# Reading side-chain replacements in a nanobody against a PAAR protein

The target was a PAAR domain-containing protein from Pluralibacter gergoviae, and the binder was a nanobody (VHH).

Target sequence: MPAIICLGDVTTHGGEIVSVSSTMFIDGIQVALIGDIVSCPIHGSNKIIEGAISTQENGMAVVVENCLTECGSKVISLQHHALVEE

Starting nanobody: QVQLVESGGGLVQPGGRLRLSCAASGFISSIAIMQWYRQSPGTERELVAAIVIRNGITDYGDSVKGRFTISRDNAKTTVYLEMNSLKPEDTATYYCSATVRRRLYWGRGTQVTVSS

The site combined target strand residues, including V10, G14, K74 and I76, with loop residues such as T12, H13, E65 and H80. All three CDRs and part of the nanobody framework met this surface. Numbering is sequential along each chain, rather than by an antibody scheme, and target residues are always identified as such. Every structure and outcome here was computed, with nothing measured in an assay.

## Trial 1: I57H and L104F

With I57H in CDR2 and L104F in CDR3, the predicted interaction was strongly disfavoured relative to the starting design. I57 had rested against target E65, N66 and I76, and L104 against target G14. The variant could not be placed reliably. Either ring might have fitted poorly where an aliphatic side chain had been.

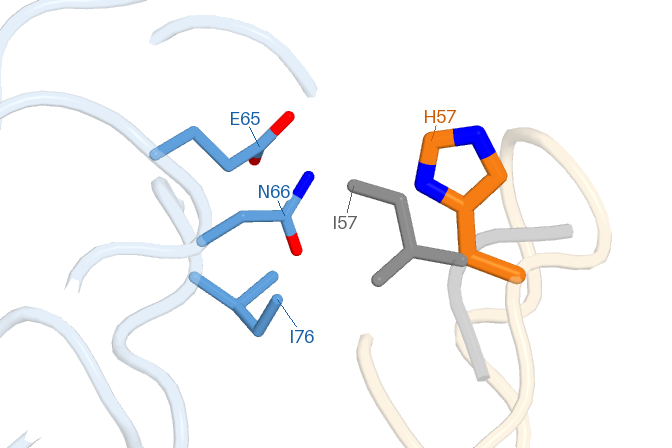
I57H near target E65, N66 and I76, with the old side chain gray, the new one orange and target residues blue. Each close-up shows one of several predicted models, with close polar atoms joined by dashes; the text counts only contacts that most of the models share.

## Trial 2: S30G and I33L

With these CDR1 replacements, predicted binding came out far weaker than for the starting design. S30 had no consistent contact, whereas I33 lay against target T12 and I76. No dependable pose emerged. Leucine branches farther from the backbone and may have fitted badly, although glycine could also have loosened the loop.

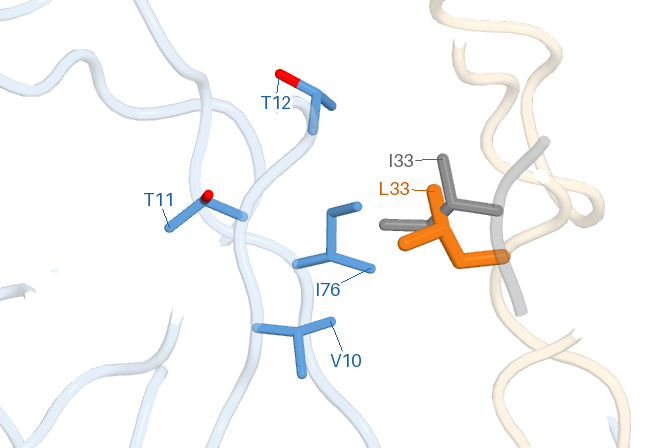
I33L with target V10, T11, T12 and I76.

## Trial 3: I33A

With I33A alone, the modelled complex seemed more loosely bound than the starting one, and its pose was uncertain. A lone methyl group probably could not fill the space isoleucine had occupied against target T12 and I76.

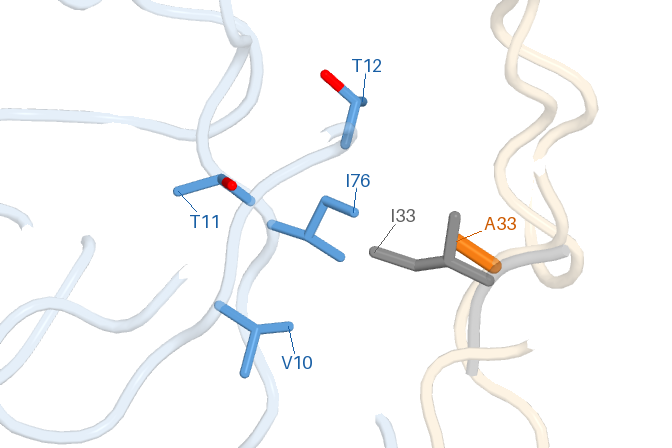
I33A beside target T12 and I76.

## Trial 4: T58I and L104N

Benchmarked against the starting design, this variant ranked higher for predicted binding. CDR2 position 58 kept its hydrogen bond to target K74, made through the nanobody backbone. N104 stayed against target G14 and added a hydrogen bond to its backbone, which leucine's side chain cannot do. That bond was a plausible source of the gain, though neither replacement was tested alone. Both were carried forward.

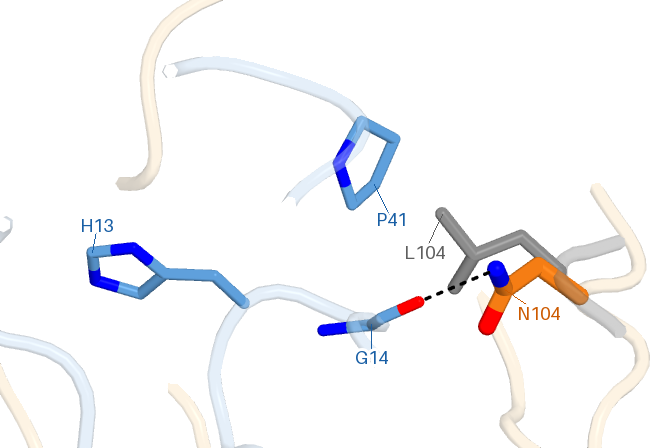
L104N with target H13, G14 and P41.

## Trial 5: N104W

N104W greatly hurt predicted binding compared with the best design so far. Tryptophan still touched target G14, but the hydrogen bond to its backbone was gone. This suggested that a compact polar group suited the spot better than a large ring.

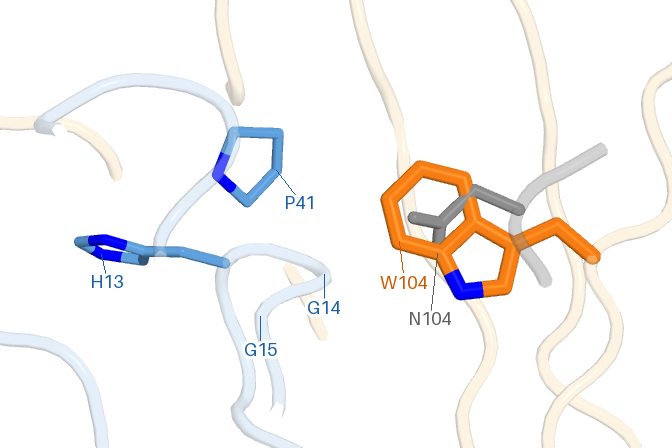
N104W with target H13, G14, G15 and P41.

## Trial 6: I33L and R54Y

Under I33L and R54Y, the modelled interaction was heavily disfavoured. In the best design so far, I33 touched target I76, while CDR2's R54 formed a salt bridge with target E65 and hydrogen-bonded to target H80. The variant had no trustworthy pose. Tyrosine removed the positive charge, but leucine at 33 was again present, so the cause remained ambiguous.

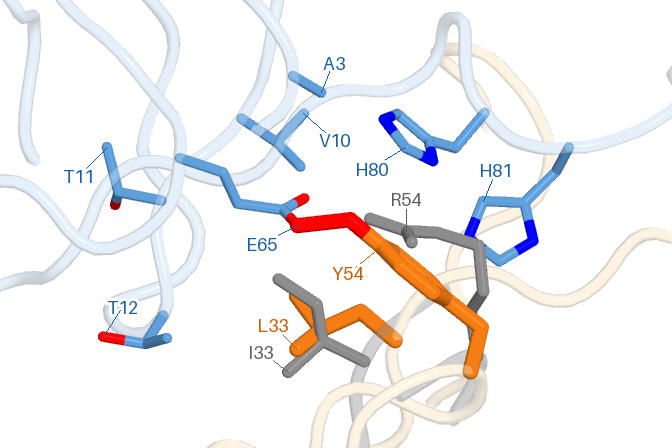
R54Y and I33L with target residues including T12, E65 and H80.

## Trial 7: I33V and R103G

With I33V and R103G, predicted binding came out stronger than for the best design so far. V33 touched both target T12 and I76, where isoleucine had been reaching only the latter. Valine keeps isoleucine's branching near the backbone with less bulk, which may have suited this space.

CDR3 position 103 had no lasting contact before or after, yet the loop's contacts shifted: T99 gained target G14, R101 gained target L78, and R102 eased off target E16. Either replacement could have been responsible, and both were kept.

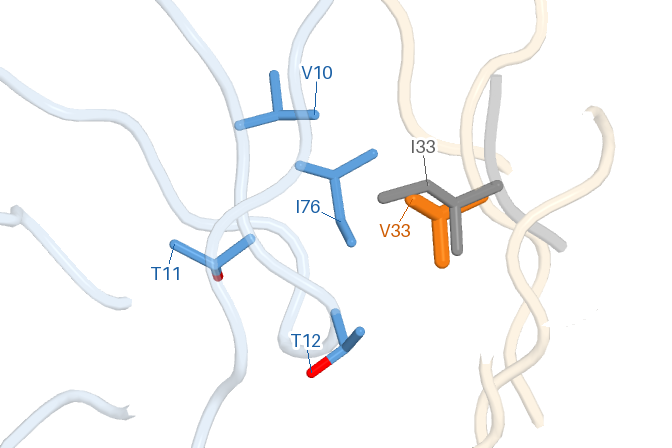
I33V with target V10, T11, T12 and I76.

## Trial 8: A32R and A50P

With A32R in CDR1 and A50P in CDR2, the modelled complex seemed much more loosely bound than the best design so far. A32 had only grazed target V10 and L78; arginine settled against the latter. P50 retained alanine's contact with target T12. However, N55 and I57 lost target E65, and I58 lost its hydrogen bond to target K74. Proline may have distorted CDR2, or arginine may have displaced the binder.

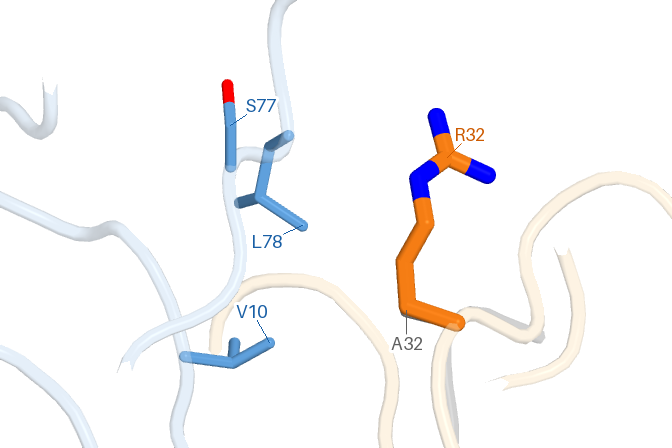
A32R with target V10, S77 and L78.

## Trial 9: A50N and N55Y

Against the best design so far, this CDR2 variant ranked far lower for predicted binding. A50 had sat against target T12, and N55 had hydrogen-bonded to target E65. Both replacements added bulk and may have crowded those contacts, but no reliable pose was available to show it.

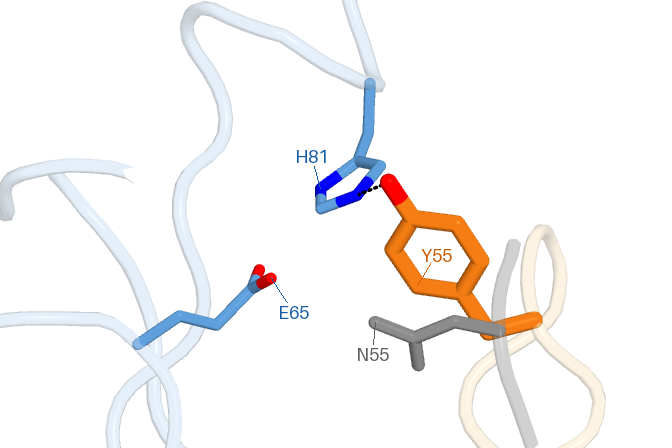
N55Y with target E65 and H81.

## Trial 10: V52A

V52A helped predicted binding and joined the best design so far. The smaller CDR2 side chain still touched target I76, while F27 in CDR1 gained contact with target E85. Trimming valine may have let the surfaces settle together more comfortably, although the contacts did not establish why.

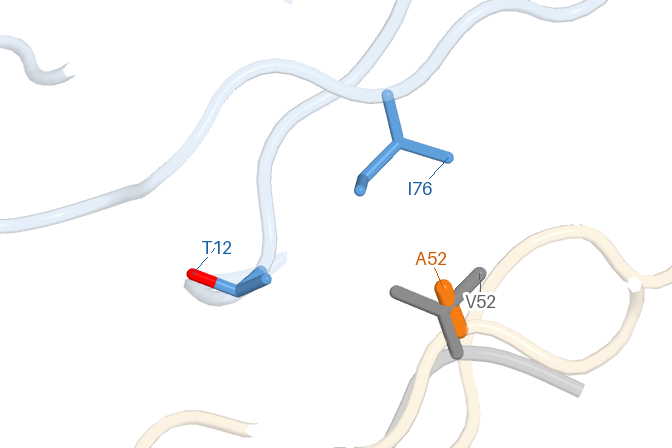
V52A with target T12 and I76.

## Trial 11: A32G and T99S

Under A32G and T99S, the predicted interaction was essentially unaffected. A32 had by then come to rest on target H81, whereas glycine only brushed target I76 and L78. S99 kept threonine's contact with target V10 but not G14. F27 also lost target E85, and V33 lost target T12. These losses apparently cost little, but the replacements were not adopted.

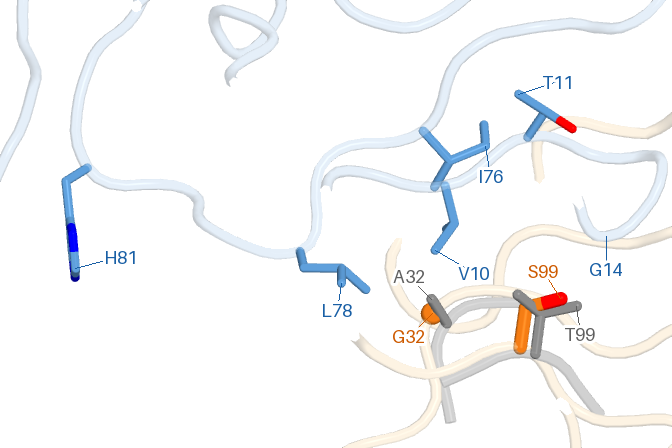
T99S and A32G with target residues including V10, G14 and H81.

## Trial 12: R54H

With R54H, predicted binding came out about equal to the best design so far. Arginine had lain against target H80 and H81. Histidine kept contact with the former and hydrogen-bonded to it, while F27 lost target E85. A full positive charge thus seemed unnecessary in this design, though R54 stayed.

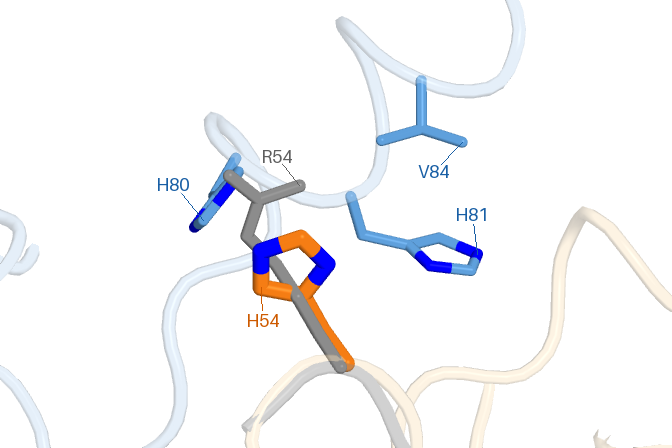
R54H with target H80, H81 and V84.

## Trial 13: F27V

With F27V, the modelled complex seemed just as tightly bound as the best design so far. Phenylalanine had touched target V84 and E85, while valine made no persistent contact. This patch evidently contributed little, making it an unlikely explanation for the gain from V52A. F27 was retained.

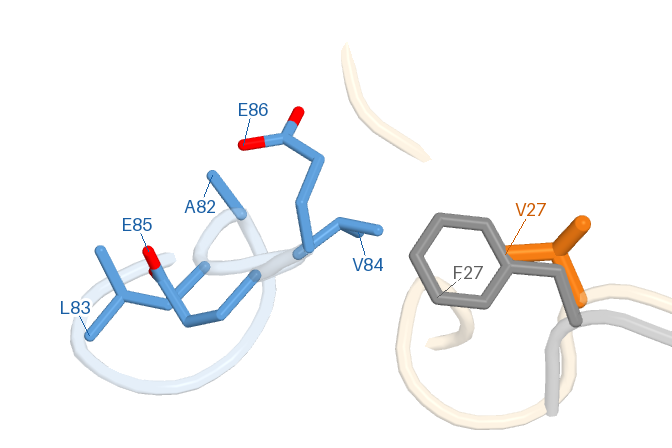
F27V with target residues including V84 and E85.

## Trial 14: R101T and R102F

Benchmarked against the best design so far, this CDR3 variant ranked lower for predicted binding. Position 101 still touched target L78, and position 102 still only skimmed target E16, although V33 lost target T12. The local contacts explained little. Removing positive charge near an acidic target residue was one possible cause.

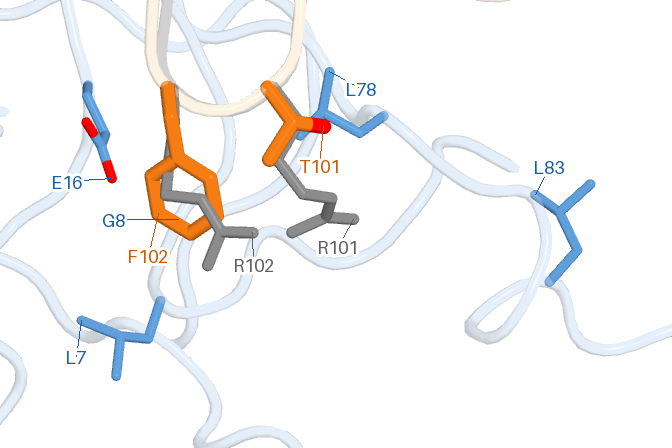
R101T and R102F with target residues including E16 and L78.

## Trial 15: A50G and A52P

Together, A50G and A52P badly hurt predicted binding relative to the best design so far. Glycine gave up most of alanine's contact with target T12, while P52 reached both that residue and target I76. I57 gained contact with target K74, and D59 formed a salt bridge with it. Meanwhile, R54 lost target H80, and N55 and I57 lost target E65. Altered backbone flexibility probably shifted CDR2, and the new contacts did not compensate.

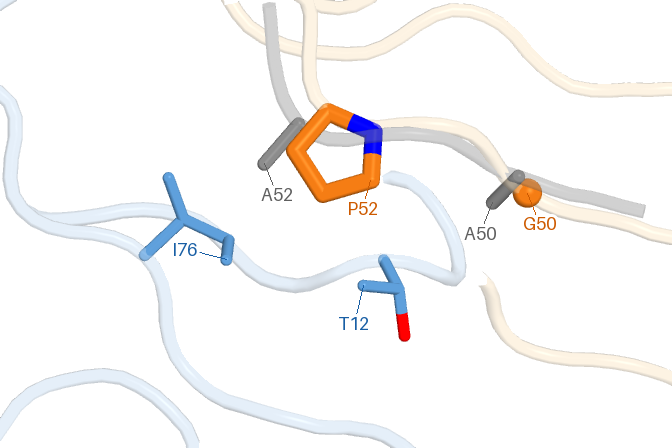
A52P and A50G with target T12 and I76.

## Trial 16: I57F and R102Y

Under I57F and R102Y, the predicted interaction was sharply disfavoured compared with the best design so far. F57 kept target N66 but traded target E65 and I76 for T12 and K74. Hydrogen bonds from I58 to target K74 and from D59 to target T12 disappeared, as did F27's contact with target E85. Y102, like arginine, hardly reached target E16. The ring at 57 was the likelier disruption, given its neighbours' losses, but it was not tested alone.

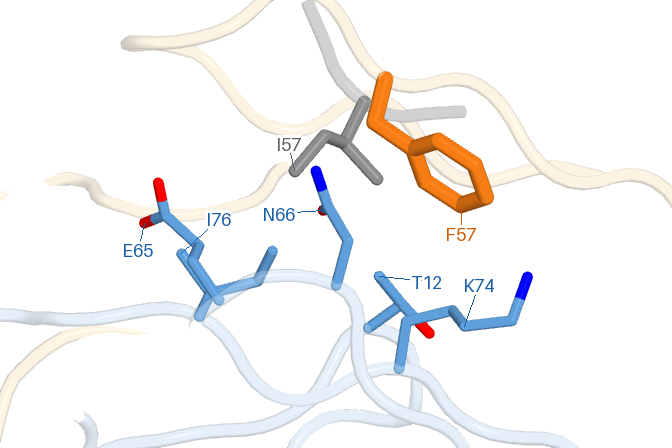
I57F with target T12, E65, N66, K74 and I76.

## Trial 17: Q35D and N104S

With Q35D in CDR1 and N104S, predicted binding came out weaker than for the best design so far. Q35 and N104 had hydrogen-bonded to the backbone of target T12 and G14, respectively. The shorter replacements made only glancing contacts, and V33 lost target T12. Both amides seemed to offer useful reach, though their contributions could not be separated.

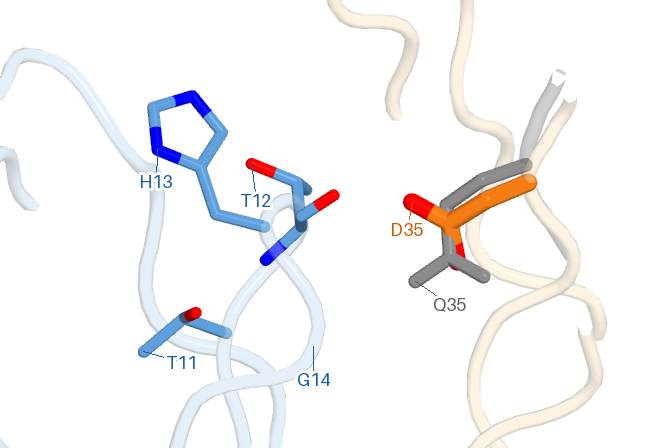
Q35D with target T11, T12, H13 and G14.

## Trial 18: I31V

With I31V in CDR1, the modelled complex seemed about as tightly bound as the best design so far. The backbone hydrogen bond from position 31 to target H81 disappeared, along with F27's contact with target E85. This edge again appeared forgiving, and I31 stayed.

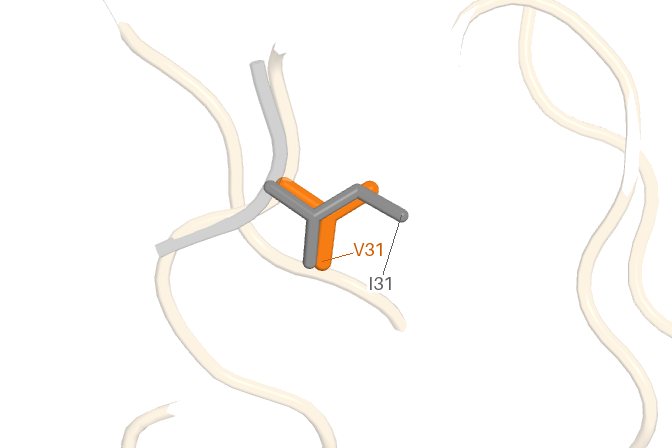
I31V, with no target residue close enough to be drawn.

## What the predictions favour at this site

The best design overall came from trial 10 and carried I33V, V52A, T58I, R103G and L104N. It had a confidently modelled interface and ranked far above the start for predicted binding.

Final nanobody: QVQLVESGGGLVQPGGRLRLSCAASGFISSIAVMQWYRQSPGTERELVAAIAIRNGIIDYGDSVKGRFTISRDNAKTTVYLEMNSLKPEDTATYYCSATVRRGNYWGRGTQVTVSS

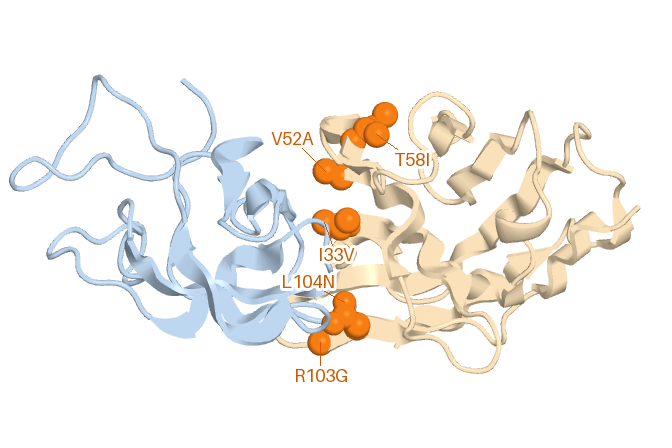
The final complex, with the target pale blue, the binder pale orange and side chains that differ from the start as orange spheres.

The predictions favoured compact nonpolar side chains against target T12 and I76: valine at 33, alanine at 50 and 52, and isoleucine at 57. They also favoured polar groups that reached the target backbone from T12 to G14, supplied by Q35, N104 and framework Y37. Y37 was never varied, nor was D59, which hydrogen-bonded to target T12 and H13. Losing the hydrogen bonds from N55 to target E65 or from the backbone of 58 to target K74 accompanied large predicted declines.

The clearest replacements to avoid were alanine at 33 and tryptophan at 104. Paired trials also argued against leucine at 33, rings at 57, proline or glycine at 50, proline at 52, and removing both arginines at 101 and 102. Contacts with target H81, V84 and E85 appeared dispensable, so the predictions put close fit around target T12, G14 and I76 ahead of a wider footprint.